Designing a nanobody against a RelE/ParE family toxin

The target was a type II toxin-antitoxin system RelE/ParE family toxin from Reichenbachiella.

Target sequence: MAKQVIWTNTAREERQKILEKYFKRDGHKNECKKLAFLIRSNVKFLSNYNFAGIESSYSGMRETTCGSCTLFYKIRNSSLTITGIFENRSKK

Starting nanobody, numbered sequentially rather than by an antibody scheme: QVQLQESGGGLVQPGGSLTLSCAASGYTFIIYATGWFRQAPGKENEGVAAISSKSGETTYADSVKGRFTISRDNAKDTVYLRMNSLKPEDTAIYYCASLVSRRGRGKWYIYWGQGTQVTVSS

In silico complex, binder last:
Amino acid sequence: MAKQVIWTNTAREERQKILEKYFKRDGHKNECKKLAFLIRSNVKFLSNYNFAGIESSYSGMRETTCGSCTLFYKIRNSSLTITGIFENRSKK
Amino acid sequence: QVQLQESGGGLVQPGGSLTLSCAASGYTFIIYATGWFRQAPGKENEGVAAISSKSGETTYADSVKGRFTISRDNAKDTVYLRMNSLKPEDTAIYYCASLVSRRGRGKWYIYWGQGTQVTVSS
């Protein structure tokens, strides 16, 4: 049912750096926890559902907002590869 | 902006039924798919059911097949999850989420609702 989720080494490092930044900065830990939850939830959403009609219109690399970050990924028939994650520059 | 609002949760006895609603609202958007997810205390978020807006194709977790039915009413921009034969292990906060596009191709957004509690206990 769910696609296999693969994080590239680069994407894992980027995720870790972002979460460590939020953890060190966040006096209440809430923002770090919220971001981690959104990342897991968005990846879970993408991995669990067939979007074949949409995907045929958007071949190649895709991006999705994820809280204050943008998640970069590729969707294949059996796998979801996370290729990057970066903080948005104009976060409000 | 797209807003999703769940409703229909509550307390039921084992074997009972509930129907959850996920109403979408907002300015200029195209919804590509909507799914229901659930999270029980101490567990990871898991997918329950999803429906494609274009094809109407549905997908269900094995644990709910034959008991849950996802459907949509395009005129109301609302997706429903009809839950029958509820079991204590179905107890969770249920969230809807939609994959949308706001300004054309190339960038997708996933919006989540706030969640609605479903409790199945004797």

All structures and outcomes described here were computed, not measured.

1. A50Y + L99I + W108Y + Y109D was strongly disfavored by the calculation. In the starting binder, CDR2 Ala50 lay against target Tyr49. In CDR3, Leu99 met target Phe45 and Phe51, Trp108 met target Ile54 and Arg62, and Tyr109 met target Thr65. With all four changed, no reliable binding geometry emerged, and no single mutation could be blamed.

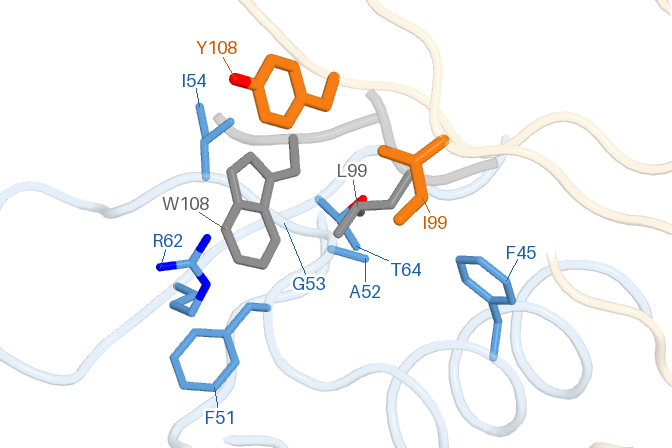
W108Y and L99I near target Phe45, Phe51, Ile54 and Arg62, with old side chains gray, new ones orange and target residues blue. The close-ups each come from a single predicted structure, whose polar contacts are dashed; the text counts only contacts that most of the models share.

2. L99I + I110D was predicted to be severely damaging. The binder's CDR3 Ile110 had nestled among target Asn42, Phe45, Leu46 and Thr64, whereas this candidate could not be placed with confidence. Burying a carboxylate in that partly hydrophobic site was probably costly, although L99I may have contributed.

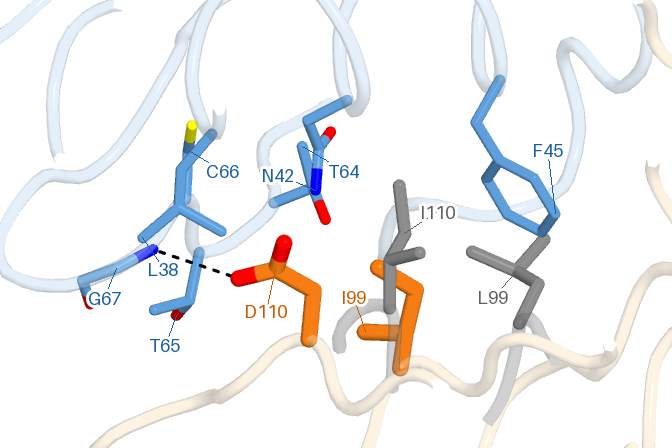
I110D and L99I near target Asn42, Phe45 and Thr64.

3. Y32V + S98N + L99Y + I110R was predicted to destabilize the complex greatly. The mutations shortened a CDR1 side chain that had rested on target Ile54 and brought polar or charged groups to three CDR3 positions around target Phe45. No dependable pose remained, perhaps because that ring needed nonpolar neighbors.

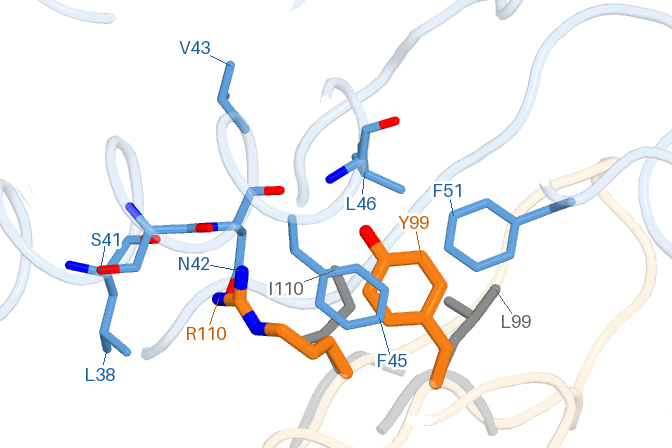
I110R and L99Y, overlaid on the parent's pose, near target Asn42, Phe45 and Leu46.

4. K107Q + W108N was predicted to be tolerated, without gain, so the parent sequence stayed. In CDR3, Gln107 still touched target Glu63 and formed a hydrogen bond to target Thr65. Binder Asn108 traded the tryptophan's packing on target Ile54 and Arg62 for a backbone-to-backbone hydrogen bond with Thr65. The new bonds may have offset the lost packing.

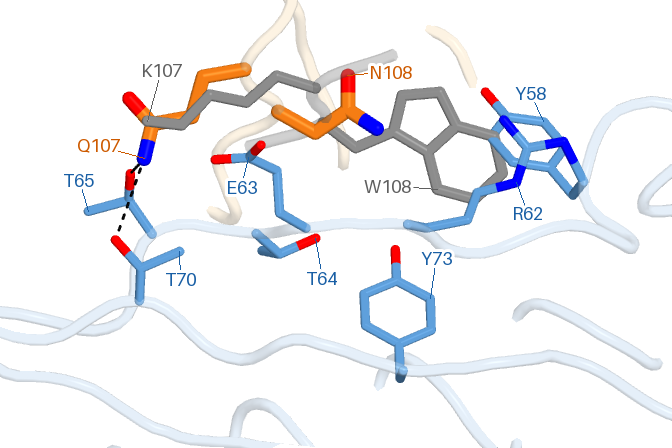
W108N and K107Q near target Arg62, Glu63 and Thr65.

5. The calculation heavily disfavored G35R + T59S. Binder Gly35, in CDR1, had grazed target Phe45 and Tyr49, and CDR2 Thr59 had grazed target Met1 and Asn48. The candidate's placement was uncertain; plausibly, arginine found no room where glycine had been.

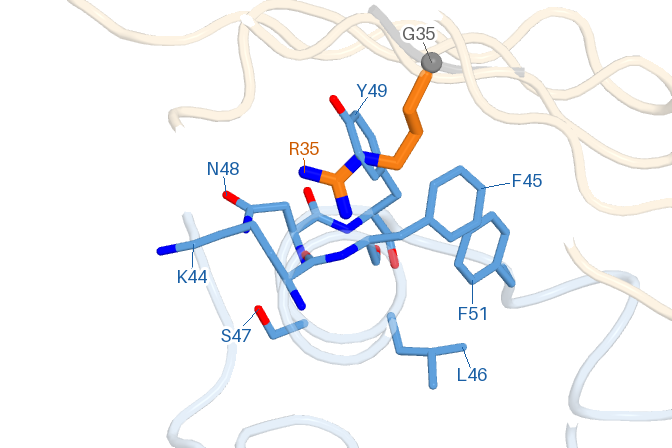
G35R, overlaid on the parent's pose, near target Phe45 and Tyr49.

6. E57Y + L99F was roughly neutral in the calculation and was not kept. Binder Phe99 preserved contact with target Phe45 and exchanged Phe51 for Met61, while CDR2 Tyr57 lost the glutamate's faint contact with target Asn50. Position 99 apparently accepted a larger hydrophobic group.

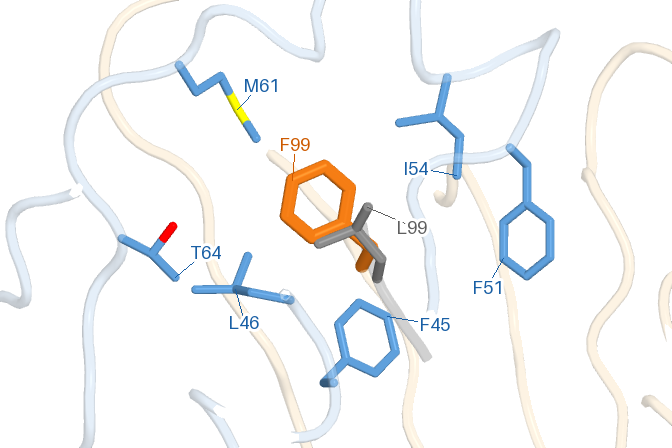
L99F near target Phe45, Phe51 and Met61.

7. S101R + Y109H was predicted to stabilize the complex and became the parent sequence. In CDR3, His109 kept the tyrosine's packing against target Thr65 and added a hydrogen bond to it. Binder Arg101 just reached target Glu55, where serine had lacked a steady partner. The compact, polar imidazole probably suited the threonine, though charge attraction from the arginine may also have helped.

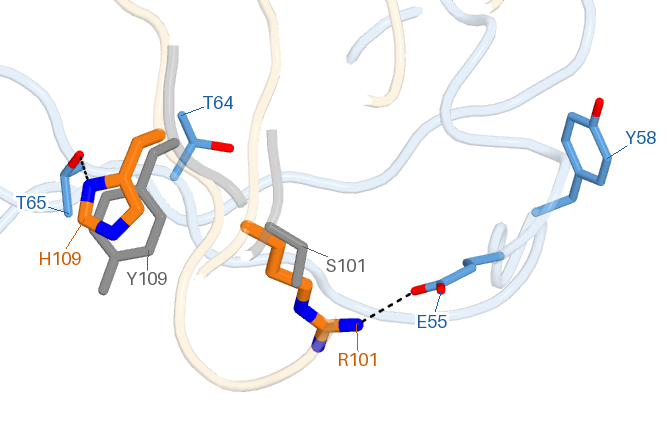
Y109H and S101R near target Glu55 and Thr65.

8. T58M + A97Q was predicted to be highly damaging. CDR3 Ala97 had sat against target Phe45; the glutamine instead formed hydrogen bonds with target Asn48 and Tyr49, and the binder adopted a different pose. Binder position 58 had no stable contact in either case. The longer side chain at 97 may have been incompatible with the original fit.

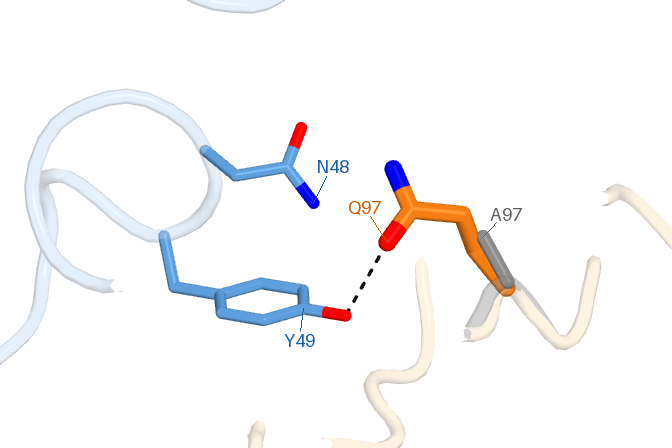
A97Q near target Asn48 and Tyr49, with the old binder overlaid on the new pose.

9. A50I + K107Q was favored by the calculation and carried forward. In a shifted pose, binder Ile50 lay against target Asn48 and Tyr49 instead of Tyr49 and Phe51, and binder Ala33 and Leu99 also closed onto Tyr49. Binder Gln107 retained contact with target Thr65 but lost the hydrogen bond that lysine had by then made to target Thr70. Fuller enclosure of Tyr49 was a plausible source of the gain.

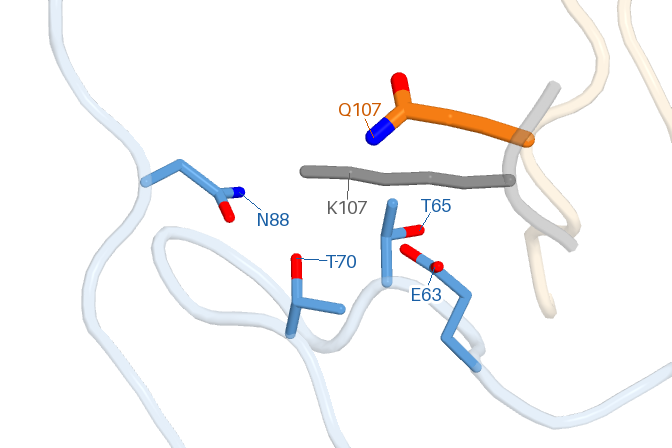
K107Q near target Glu63, Thr65 and Thr70.

10. L99V + R102D was predicted to destabilize the complex severely. Binder Leu99 had touched target Phe45, Tyr49 and Met61, while CDR3 Arg102 had no persistent partner. No trustworthy pose was found, so the contacts could not separate the effect of a shorter side chain from that of a charge reversal.

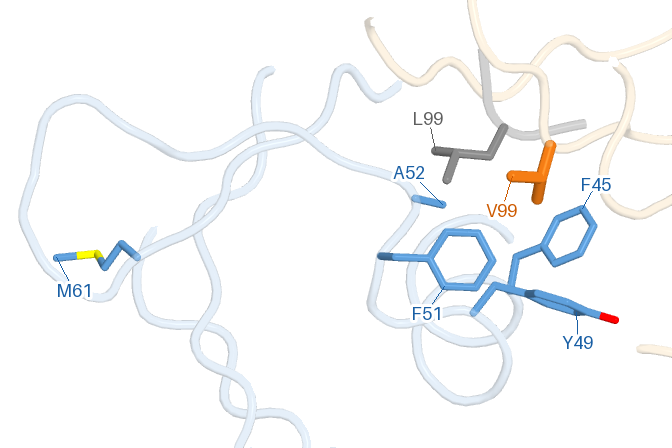
L99V near target Phe45, Tyr49 and Met61.

11. L99H + Q107D was strongly disfavored by the calculation. Binder His99 stayed on target Phe45 and bonded to Thr64 but gave up Tyr49 and Met61, while binder Asp107 hydrogen-bonded to target Thr65. Framework Glu44 lost its salt bridge to target Lys44, and framework Asn45 its backbone hydrogen bond to the same residue. The added polar contacts apparently did not repay these losses.

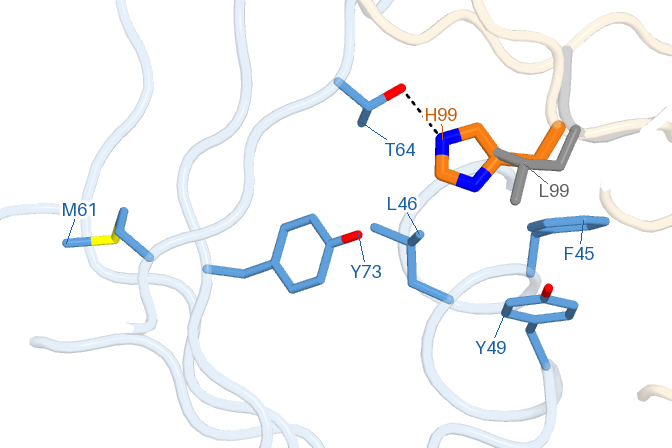
L99H near target Phe45, Tyr49, Met61 and Thr64.

12. S55Y + S98N was predicted to be very damaging. The binder's serines, in CDR2 and CDR3, had only brushed target Ile54 and Phe45, respectively, yet the candidate had no convincing placement. Such light contacts did not explain the result, though crowding by larger side chains was possible.

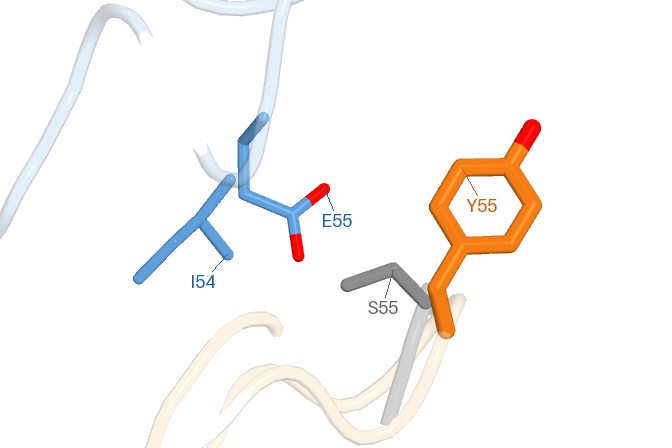
S55Y, overlaid on the parent's pose, near target Ile54 and Glu55.

13. T28D + F29Y + L99V + W108N was predicted to be advantageous and became the parent sequence. Neither CDR1 position, 28 or 29, engaged the target steadily. Binder Val99 kept target Phe45 and exchanged Tyr49 and Met61 for Ala52. Binder Asn108 gave up the tryptophan's packing on target Tyr58, Met61 and Thor64, kept the backbone pairing with Thr65, touched Ile54, and added hydrogen bonds involving backbone atoms with Ala52 and Thor64. Binder Gln107 also gained a hydrogen bond to target Glu63. Smaller side chains may have let CDR3 settle closer. Since L99V and W108N had each appeared earlier in candidates that brought no gain, the benefit seemed to depend on context.

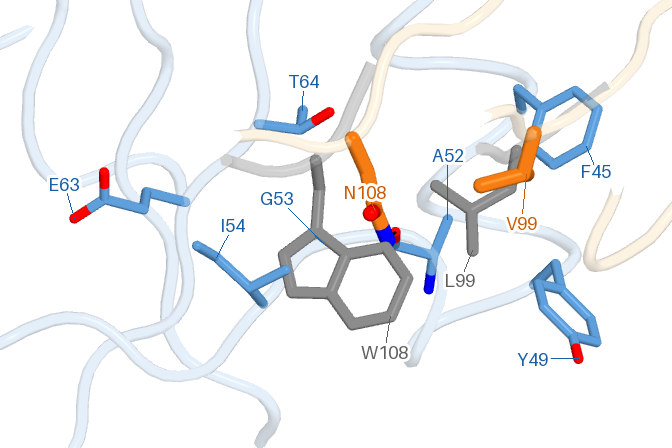
W108N and L99V near target Phe45, Ala52, Ile54 and Thr64.

14. The calculation disfavored S98D + V99D + H109K + I110F. Binder Phe110 kept the isoleucine's partners and added target Ala52 and Thor64, but binder Lys109 lost the histidine's hydrogen bond and most of its contact with target Thr65. Both new aspartates lay by target Phe45, with Asp99 pressed against it. Charge beside that ring and the looser hold on Thr65 may have outweighed the extra packing.

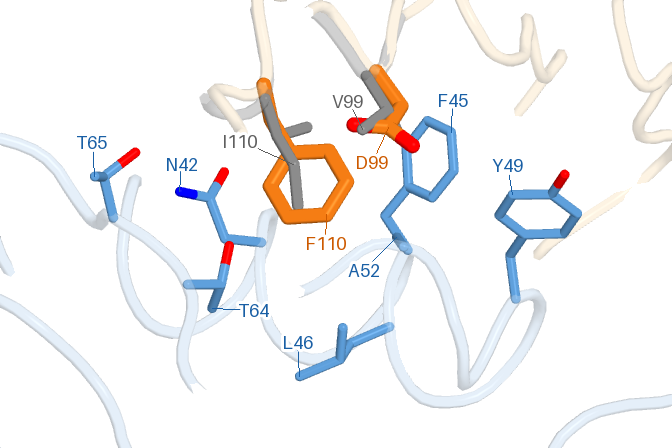
I110F and V99D near target Asn42, Phe45, Leu46 and Ala52.

15. T59L + N108H was predicted to destabilize the complex greatly. Binder Leu59 found new packing on target Asn50 and Phe51. Binder His108, however, lay against target Tyr58 and lost the asparagine's links to Ala52, Ile54 and Thr65. The ring probably could not reproduce the small amide's hydrogen-bond network, although T59L was not tested separately.

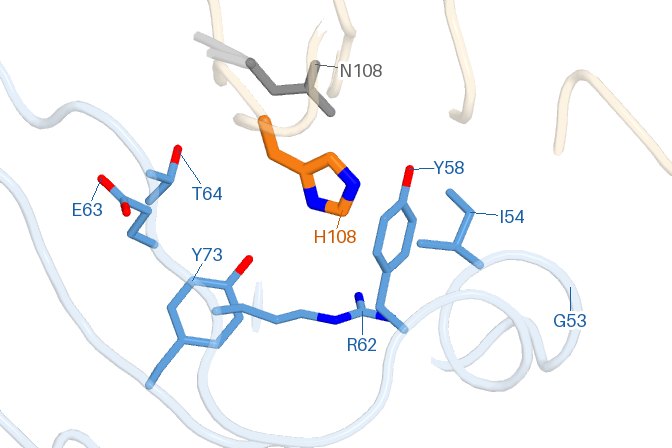
N108H near target Ile54, Tyr58 and Thr64.

16. I50R + S52T + Q107I + I110T was predicted to be severely damaging. Binder Ile50, on target Met1, Asn48 and Tyr49, became charged, and nearby binder Ser52 gained a methyl group. Binder position 107 lost the amide suited to target Glu63, and position 110 became smaller and more polar beside target Phe45 and Leu46. No reliable pose survived, possibly because polarity was mismatched at several sites.

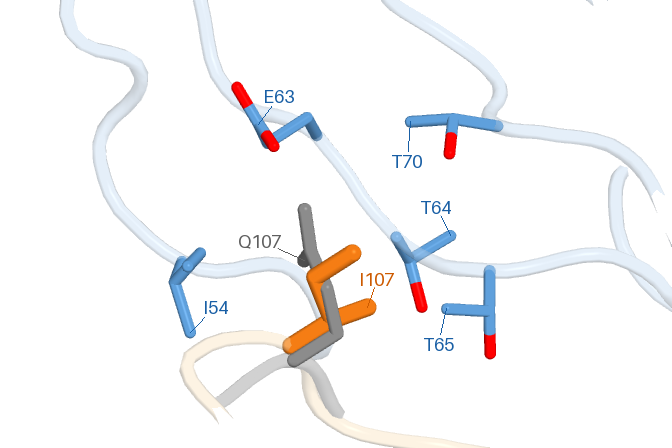
Q107I, overlaid on the parent's pose, near target Ile54, Glu63 and Thr65.

Candidate 13 was the best overall, carrying T28D + F29Y + A50I + L99V + S101R + K107Q + W108N + Y109H. The calculation favored it by a wide margin over the starting nanobody, and its interface was modelled with confidence.

Final sequence: QVQLQESGGGLVQPGGSLTLSCAASGYDYIIYATGWFRQAPGKENEGVAIISSKSGETTYADSVKGRFTISRDNAKDTVYLRMNSLKPEDTAIYYCASVVRRRGRGQNHIYWGQGTQVTVSS

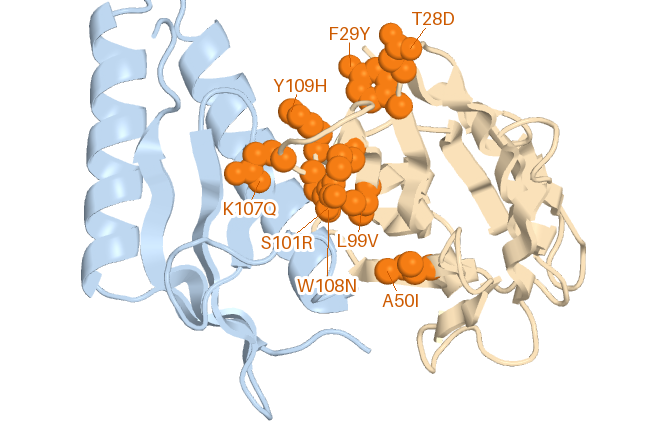
The final complex, with the target pale blue, the binder pale orange and side chains differing from the start as orange spheres.

Taken together, the predictions favored nonpolar cover for target Phe45, Leu46 and Tyr49. Binder Phe37, Ala97, Val99, Ile110 and Trp112 surrounded Phe45, while binder Ala33 and Ile50 covered Tyr49. Along the target strand from Glu63 to Thr65, they favored neutral hydrogen-bonding residues in CDR3: Gln107, Asn108 and His109. The framework supplied further polar anchors, with Glu44 and Asn45 holding target Lys44, and Trp112 bonding to target Asn42.

The predictions disfavored candidates with charged or polar residues at binder positions 99 and 110, larger side chains at 35, 97 and 98, or histidine in place of Asn108. Because every candidate combined mutations, these preferences remained inferences. New hydrogen bonds or extra packing did not rescue candidates that put ill-suited groups beside target Phe45 or loosened the hold on target Thr65.